Side-chain chemistry of a minibinder against a Bifidobacterium ferric uptake regulator

A shallow helical surface that mixes hydroxyl, aromatic and charged groups poses a difficult chemical problem. A binder must cover the nonpolar atoms while supplying partners for the polar groups it strips of water. Such a surface was addressed here on a putative ferric uptake regulation protein from Bifidobacterium, using a 79-residue minibinder. Every structure and binding outcome described was computed, and none was measured.

Target sequence: MTVRFAPTKVRRTRQHNTWQQDTIMQELSECEDFVSAQDLHRRLSEGGSGIGLSTVYRQLNALADAGRIDAIQLSGQQVFRICMDGRHHHHLVCEACGNTVEIEPPEQWLRQIAEQHGYSAITHTIEIFGLCPECRSTMSDEDQAAYCNPRH

Starting binder: GFENFDQDEIDGMRELVRENPGLSAKKLGSIFFRRLMLGDDDDDDDDDDDDDDLTPNEKILKKMYTELAREVIAELAAS

In silico complex, binder last:
């Protein structure tokens, strides 16, 4: 299981190169699954963009801090995906390959829980981690058991 | 090498090294990282606590800028 931490304080970053950010966002919009900074850089290099790996790391961090992309921890590395509509992040994610399925949470149940505790105007993000059928078919039961949730 | 960095980063590090003769690559990398990630020229506060709060990618990036500083120091010493 991977848990994301929100930034503790908003800091202003000097805007210095919007074309690099636009190029990164365009490439992310063409990815259907979460991607690592290194994979994104590889894809950008194949397209001839000339953006350095360091800049890819910087821009992904800035975009995630600004809430424009999703960032999660997967198998010990950060991976990123463009935010759909900028609101809901409801995914079933394969911990082995990163394959992602959009899910619909039980909204009425979530609302009921919040109301039972006196909360209103709730928002939520739900991510479920597991192993997809394709990865399961190539793994032994012992290998599958090694994918445990390290979250405490 | 310089292959993982944009020319602007390379040039910026050259300027930083020239402005601060005698600083270590680790210190220069930290200063450069903070300038780019925090968007200011504040290099007088913030210390080890920021490293504990860094994401894995930010830790990698800070290390990359330390290596860039090391390469630039060597480059300028050879010229």
């Amino acid at each position: 299981m991977t848990v994301r931490f929100a930034p503790t304080k908003v800091r202003r970053t000097r805007q210095h190169n919007t074309w690099q950010q636009d190029t990164i966002m365009q490439e992310l919009s063409e990815c259907e699954d979460f991607v690592s900074a290194q994979d994104l850089h590889r894809r950008l290099s194949e397209g001839g963009s000339g953006i350095g790996l360091s800049t890819v790391y910087r821009q992904l961090n800035a975009l995630a801090d600004a809430g424009r992309i999703d960032a999660i921890q997967l198998s010990g590395q950060q991976v990123f995906r463009i935010c759909m509509d900028g609101r809901h992040h409801h995914h079933l994610v394969c911990e082995a390959c990163g394959n992602t399925v959009e899910i619909e949470p039980p909204e009425q149940w979530l609302r009921q829980i919040a109301e039972q505790h006196g909360y209103s105007a709730i928002t939520h993000t739900i991510e479920i981690f597991g192993l997809c059928p394709e990865c399961r078919s190539t793994m032994s039961d012992e290998d599958q058991a090694a994918y445990c949730n390290p979250r405490h | 090498g310089f292959e993982n960095f944009d020319q602007d980063e390379i040039d910026g590090m050259r300027e930083l090294v020239r402005e601060n003769p005698g600083l270590s690559a680790k210190k220069l990398g930290s200063i450069f990282f903070r300038r780019l990630m925090l968007g200011d020229d504040d290099d007088d506060d913030d210390d080890d606590d920021d490293d504990d709060d860094l994401t894995p990618n930010e830790k990698i990036l800070k290390k990359m800028y330390t290596e860039l500083a090391r390469e630039v120091i060597a480059e300028l010493a050879a010229s």

In the starting model, the binder's N-terminal loop and three helices converged on the target helix bearing L53, S54, T55, Y57 and R58. Mutations always refer to the binder. Each variant was built from, and compared with, the parent sequence, meaning the best design up to that point.

(1) In silico, the affinity of the F5Q/I60W variant declined relative to the parent sequence. Binder F5 had rested against target S54, and binder I60 against target Y57. Glutamine replaced a ring with a polar amide, while tryptophan added considerable bulk. Either could have disturbed the fit, but no reliable complex emerged to distinguish them.

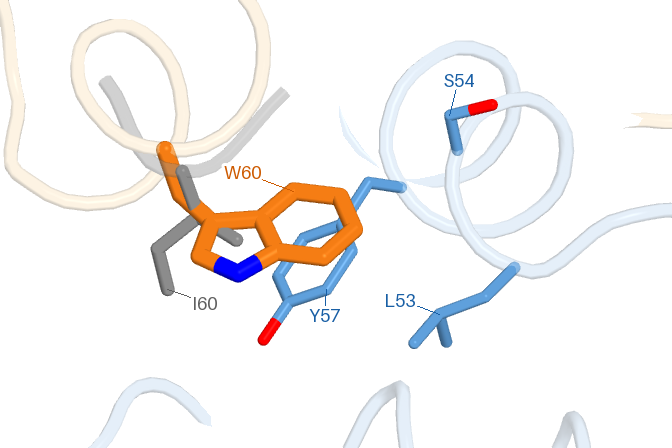
I60W beside target L53, S54 and Y57, with the old side chain gray, the new one orange and target residues blue. Only one of the repeated predictions is pictured each time, with dashes for its possible hydrogen bonds; only those that persist from model to model count as bonds in the text.

(2) For N4F/D46E/M64K, the predicted binding verdict was strongly unfavorable. Binder N4 had lain against target L53 and formed backbone hydrogen bonds with L53 and S54, whereas binder D46 had no stable contact. Binder M64 had covered target L53, S54 and Y57, so lysine plausibly brought a charge where it was costly to bury. The variant could not be placed with confidence.

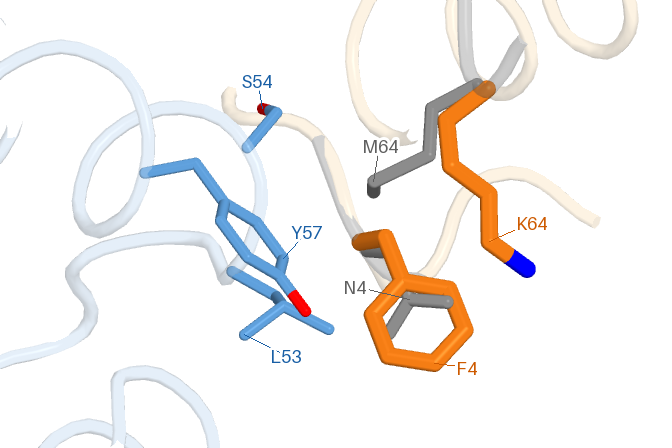
N4F and M64K, superimposed on the parent pose, near target L53, S54 and Y57.

(3) The F5Y/D6F/L36N/L61M variant was expected to bind far less tightly than its parent, and its position on the target was uncertain. Binder D6 had hydrogen-bonded to target Q20, T55 and the G52 backbone, which a phenyl ring cannot do. The other mutations altered nonpolar contacts, at binder F5 with target S54, L36 with target R58, and L61 with target S54, Y57 and R58.

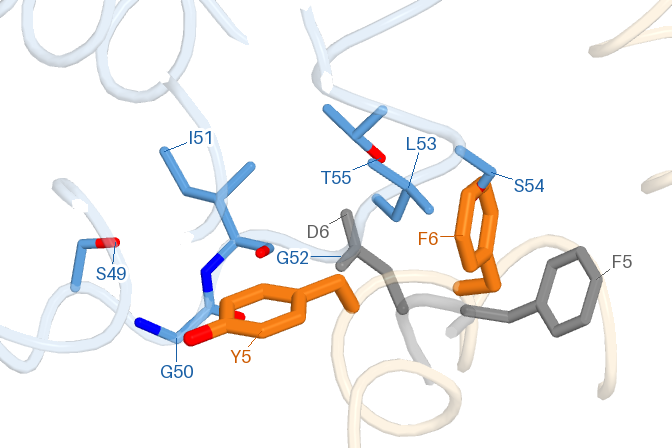
D6F and F5Y, superimposed on the parent pose, along target residues S49 to T55.

(4) With E9K and I60T, the binder was predicted to grip the target much more loosely. E9, in the binder's first helix, had formed a hydrogen bond to target S54 and a salt bridge with target R58. Lysine presumably turned that attraction into repulsion, while threonine offered target Y57 less hydrocarbon than isoleucine had. No dependable pose was available to confirm either effect.

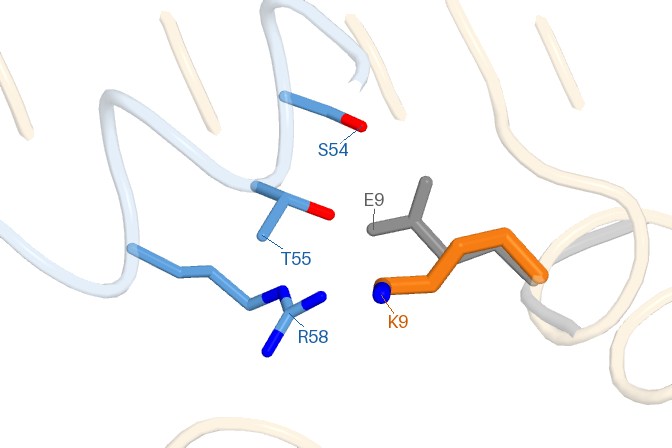
E9K, superimposed on the parent pose, beside target S54, T55 and R58.

(5) The E9D/M64S form performed far worse than the parent in the calculations, yielding no trustworthy complex. Aspartate kept the charge but, being one methylene shorter, may not have reached both target S54 and R58. Serine simultaneously removed most of the side chain covering target L53 and Y57, so the loss could not be assigned to length alone at binder position 9.

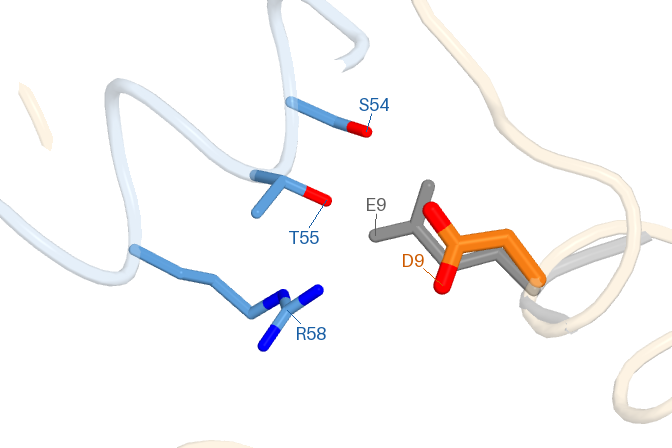
E9D, superimposed on the parent pose, beside target S54, T55 and R58.

(6) Introducing E9K/L36V/E58T/Y65A gave much looser predicted binding. Binder E58 had only grazed target N61, but E9, L36 and Y65 had all engaged target R58, with Y65 also leaning on target S54. Reversing the charge, shortening the leucine and deleting the phenol probably deprived the arginine of several partners at once, although the binding mode remained unresolved.

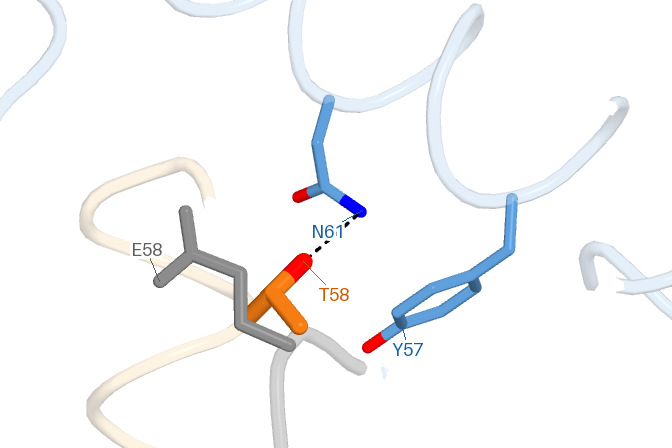
E58T near target Y57 and N61.

(7) The computed affinity of E9Q/N57T/I60L fell below that of the parent, with no well-defined pose. Glutamine could still hydrogen-bond but could not form a salt bridge with target R58. In the binder's third helix, N57 had contacted target Y57 and Q78, and I60 the same tyrosine. Both replacements changed the side-chain branching there, with effects that could not be separated.

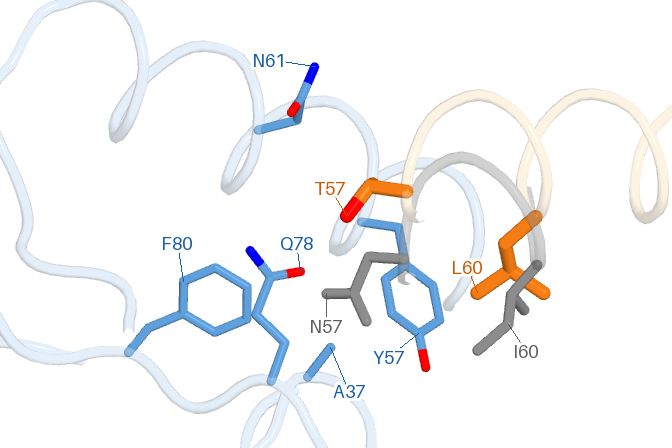
N57T and I60L near target Y57, N61, Q78 and F80.

(8) For D46A/N57Q/L61F, the modelled verdict was unfavorable. Binder D46 had no lasting contact to lose. The other two mutations enlarged side chains adjoining target Y57, and binder L61 had also fitted against target S54 and R58. Crowding was a reasonable inference, though no convincing complex was obtained.

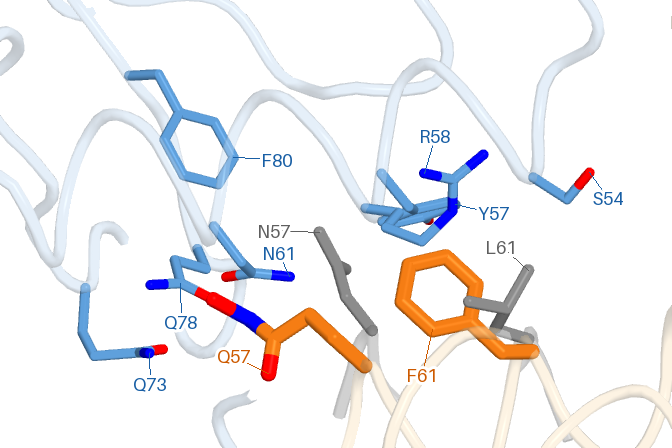
L61F and N57Q among target S54, Y57, R58, N61 and Q78.

(9) The D6G/L36F/M37Q/G39Y variant was expected to bind less tightly than the parent. Glycine removed the carboxylate that had served target Q20, T55 and G52. In the binder's second helix, L36 and M37 had flanked target R58 and became bulkier and more polar, respectively, while binder G39 had merely brushed target R12. The resulting pose was too uncertain to interpret.

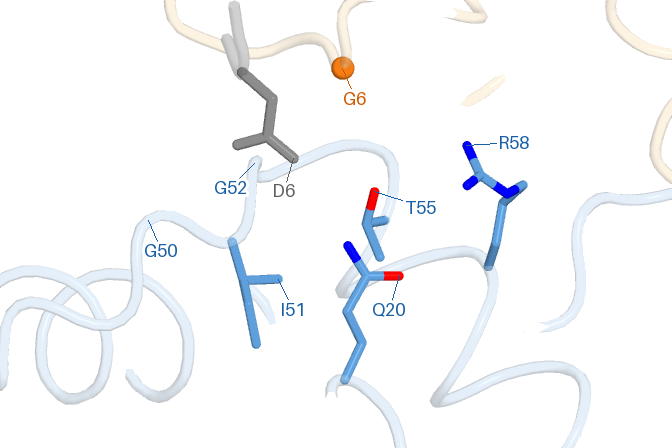
D6G near target Q20, G52 and T55.

(10) Once R35K and N57S were made, the binder was predicted to hold the target more tightly. Binder position 35 made no stable contact in either model. Serine retained the asparagine's contacts with target Y57 and Q78 and added hydrogen bonds to Q78 through both backbone and side chain. The pose shifted, bringing binder T55 against target Q78 too. A small, unbranched side chain perhaps allowed a closer approach than threonine or glutamine could, although none was tested alone. This variant became the parent sequence.

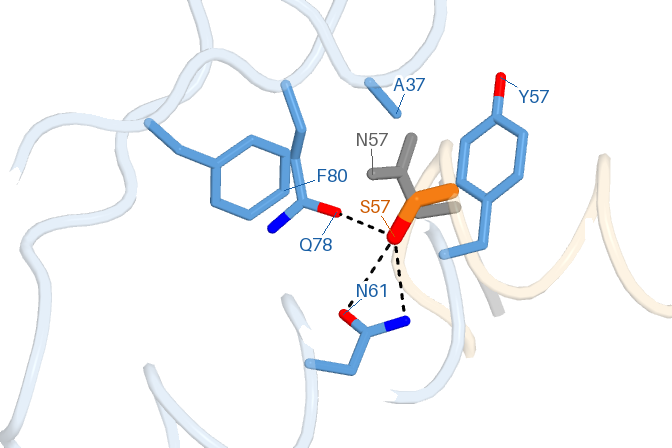
N57S near target Y57, N61 and Q78.

(11) The N4D/E9S/E58D form was computed to perform far worse than its new parent and lacked a credible pose. Aspartate placed a charge at binder position 4, beside hydrophobic target L53, and serine gave up the salt bridge with target R58. Binder position 58, in marginal contact with target N61, stayed acidic but became shorter.

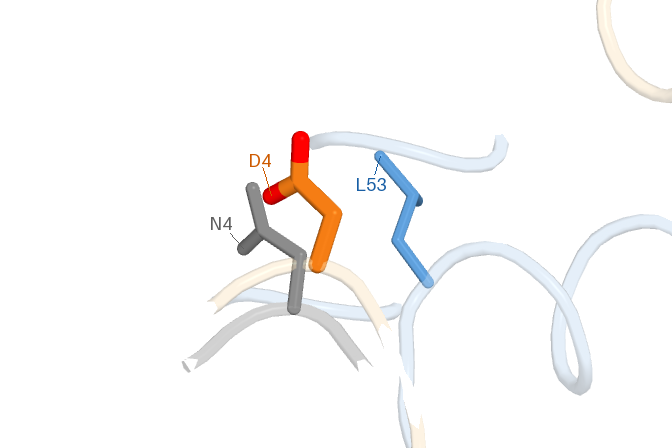
N4D beside target L53.

(12) Introducing D6V/L36D/P56L loosened predicted binding sharply. Valine, like phenylalanine and glycine before it, could not reproduce the side-chain hydrogen bonds of binder D6. Aspartate might have paired with target R58 but sacrificed the leucine's nonpolar contact, and binder P56 had nestled against target Q73 and Q78. Without a reliable structure, these remained candidate explanations.

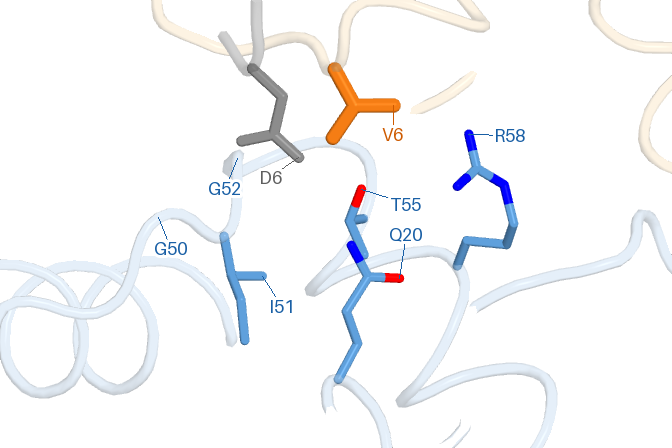
D6V near target Q20, G52 and T55.

(13) In silico, the affinity of E19L/I31A/E58K improved greatly over the parent. Binder positions 19 and 31 had previously made no steady contacts. In a shifted pose, both met the target's N-terminal loop: L19 lay against target F5 and A6 and hydrogen-bonded through its backbone to target R4, while A31 touched target V3 and F5. Binder E15 reached target A6, and binder L16 reached target V3 and F5. Separately, binder K58 lay along target N61 and formed a salt bridge with D65, which glutamate, aspartate and threonine could not provide. Both regions plausibly contributed, and all three mutations were carried forward.

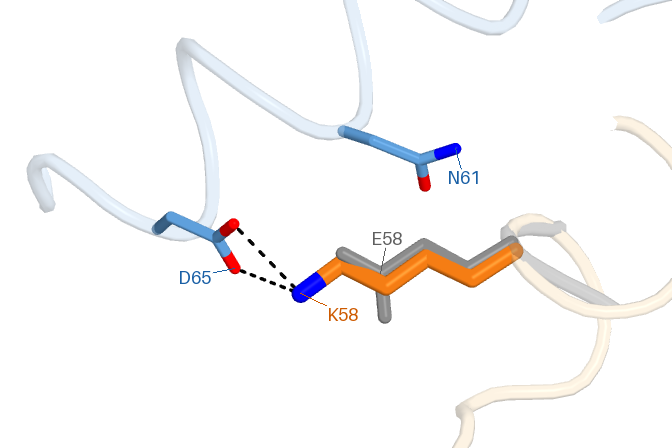
E58K with target N61 and D65, the earlier binder superimposed on the new pose.

(14) For E15D/L38Y/D43I/D45A, the predicted verdict was favorable. In the binder's acidic loop, position 43 had been unengaged and position 45 had only skimmed the target's first residues. I43 now lay against target V3 and F5, and backbone hydrogen bonds paired it with target V3 and binder A45 with target M1. Binder D44 also bonded to the M1 backbone. Removing charge probably helped the loop settle against this largely nonpolar segment. Binder D15 added target K9 to its A6 contact, L19 gained packing with target R4, and Y38 grazed target D65. Binder L16 lost target V3 and A31 lost target F5. This variant became the parent sequence.

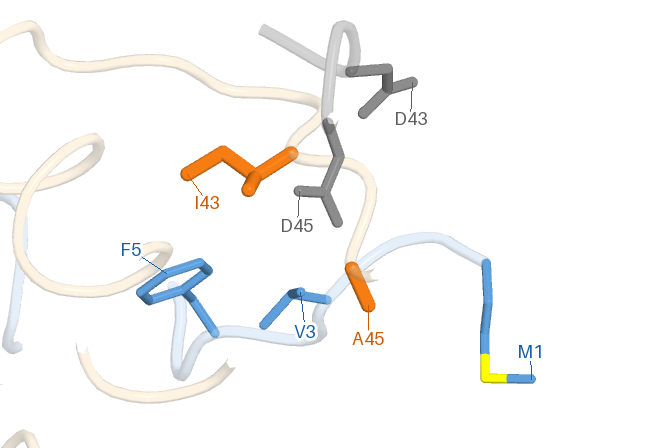
D43I and D45A with target M1, V3 and F5, the earlier binder superimposed on the new pose.

(15) The L19T/M64Q variant was expected to bind much less tightly, and no secure pose was found. Binder L19 had covered target R4, F5 and A6, and binder M64 had covered target L53, S54 and Y57. Both patches thus received more polar residues. Glutamine resembles methionine in size, which hinted that nonpolar character mattered at position 64, as the lysine and serine variants also suggested.

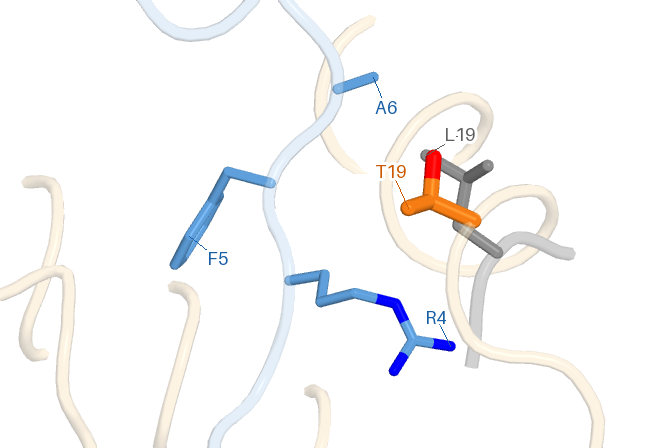
L19T near target R4, F5 and A6.

(16) With E9L/I43Y/I60Y, the modelled grip on the target loosened. Binder L9 only brushed target S54, T55 and R58, forfeiting the hydrogen bond and salt bridge. Y43 kept its backbone pairing and packing with target V3 but lost target F5, while Y60 still met target Y57. Binder S57 exchanged its side-chain bond to target Q78 for one to N61, and binder Y65 left target S54. A new bond from binder D46 to the target M1 backbone evidently did not compensate.

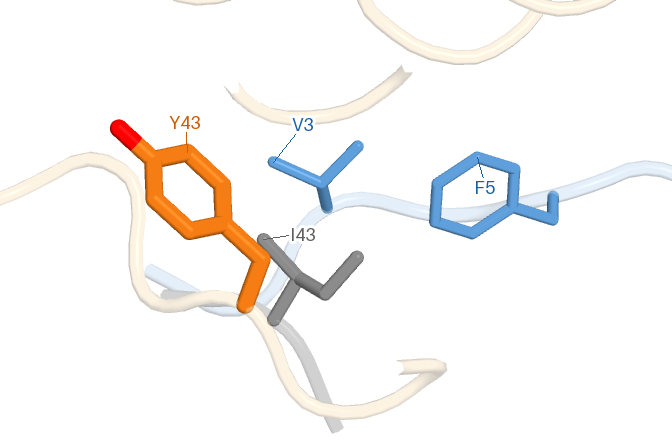
I43Y near target V3 and F5.

(17) The D41N/Y65R form performed far worse than the parent in the calculations. Binder position 41 had no stable contact before or after, which pointed toward position 65. Tyrosine had rested on target S54 and hydrogen-bonded to target R58, whereas arginine bonded to S54 but set a positive charge beside R58. Binder E9 lost its salt bridge, N4 one backbone bond to target S54, and D15 its contact with target K9, consistent with repulsion unsettling the interface.

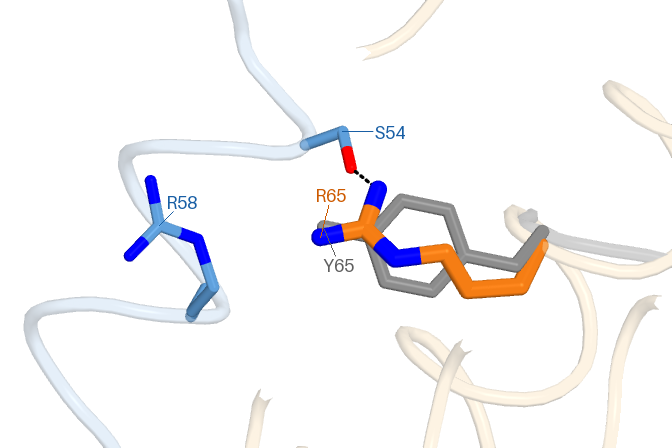
Y65R beside target S54 and R58.

(18) Introducing L19M/D42S left predicted binding essentially steady. Methionine covered target R4, F5 and A6 as leucine had, suggesting that either long nonpolar side chain sufficed. Binder position 42 remained in slight contact with target T2, and binder D44 lost its bond to the target M1 backbone at no evident net cost. The parent sequence was retained.

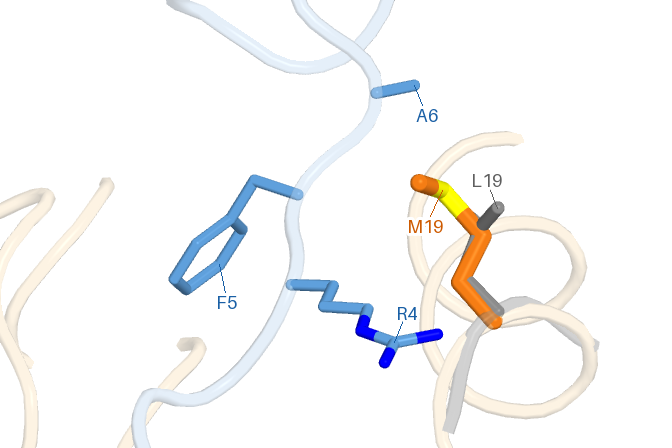
L19M near target R4, F5 and A6.

The best design overall was variant 14, carrying E15D, E19L, I31A, R35K, L38Y, D43I, D45A, N57S and E58K. Its interface was modelled with confidence, and its predicted binding far exceeded that of the starting binder.

Final binder: GFENFDQDEIDGMRDLVRLNPGLSAKKLGSAFFRKLMYGDDDIDADDDDDDDDLTPSKKILKKMYTELAREVIAELAAS

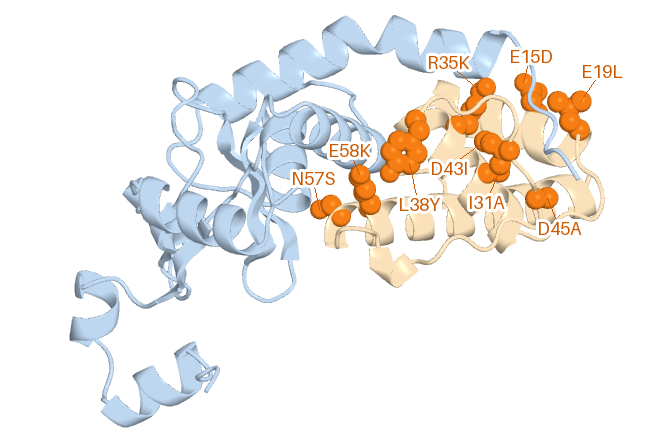
The final complex, with the target pale blue, the binder pale orange and side chains differing from the start shown as orange spheres.

Because mutations were made in combination, the preferences at individual positions remained inferences. At the target's L53 to R58 helix, the predictions favored keeping the original binder residues: N4 for backbone pairing, D6 for hydrogen bonds to target Q20, T55 and G52, and E9 and Y65 as polar partners for target R58. Around them, binder F5, L36, M37, I60, L61 and M64 supplied nonpolar cover. Further along, they favored a small hydroxyl residue at binder position 57 for target Q78 and a lysine at 58 for target D65. The target's N-terminal loop was best served by leucine or methionine at binder position 19, alanine at 31, and isoleucine at 43 and alanine at 45 with their backbones free to pair. The predictions disfavored positive charge beside target R58, loss of the carboxylate at binder position 6 or of the glutamate at 9, polar residues at 64, and added bulk against target Y57.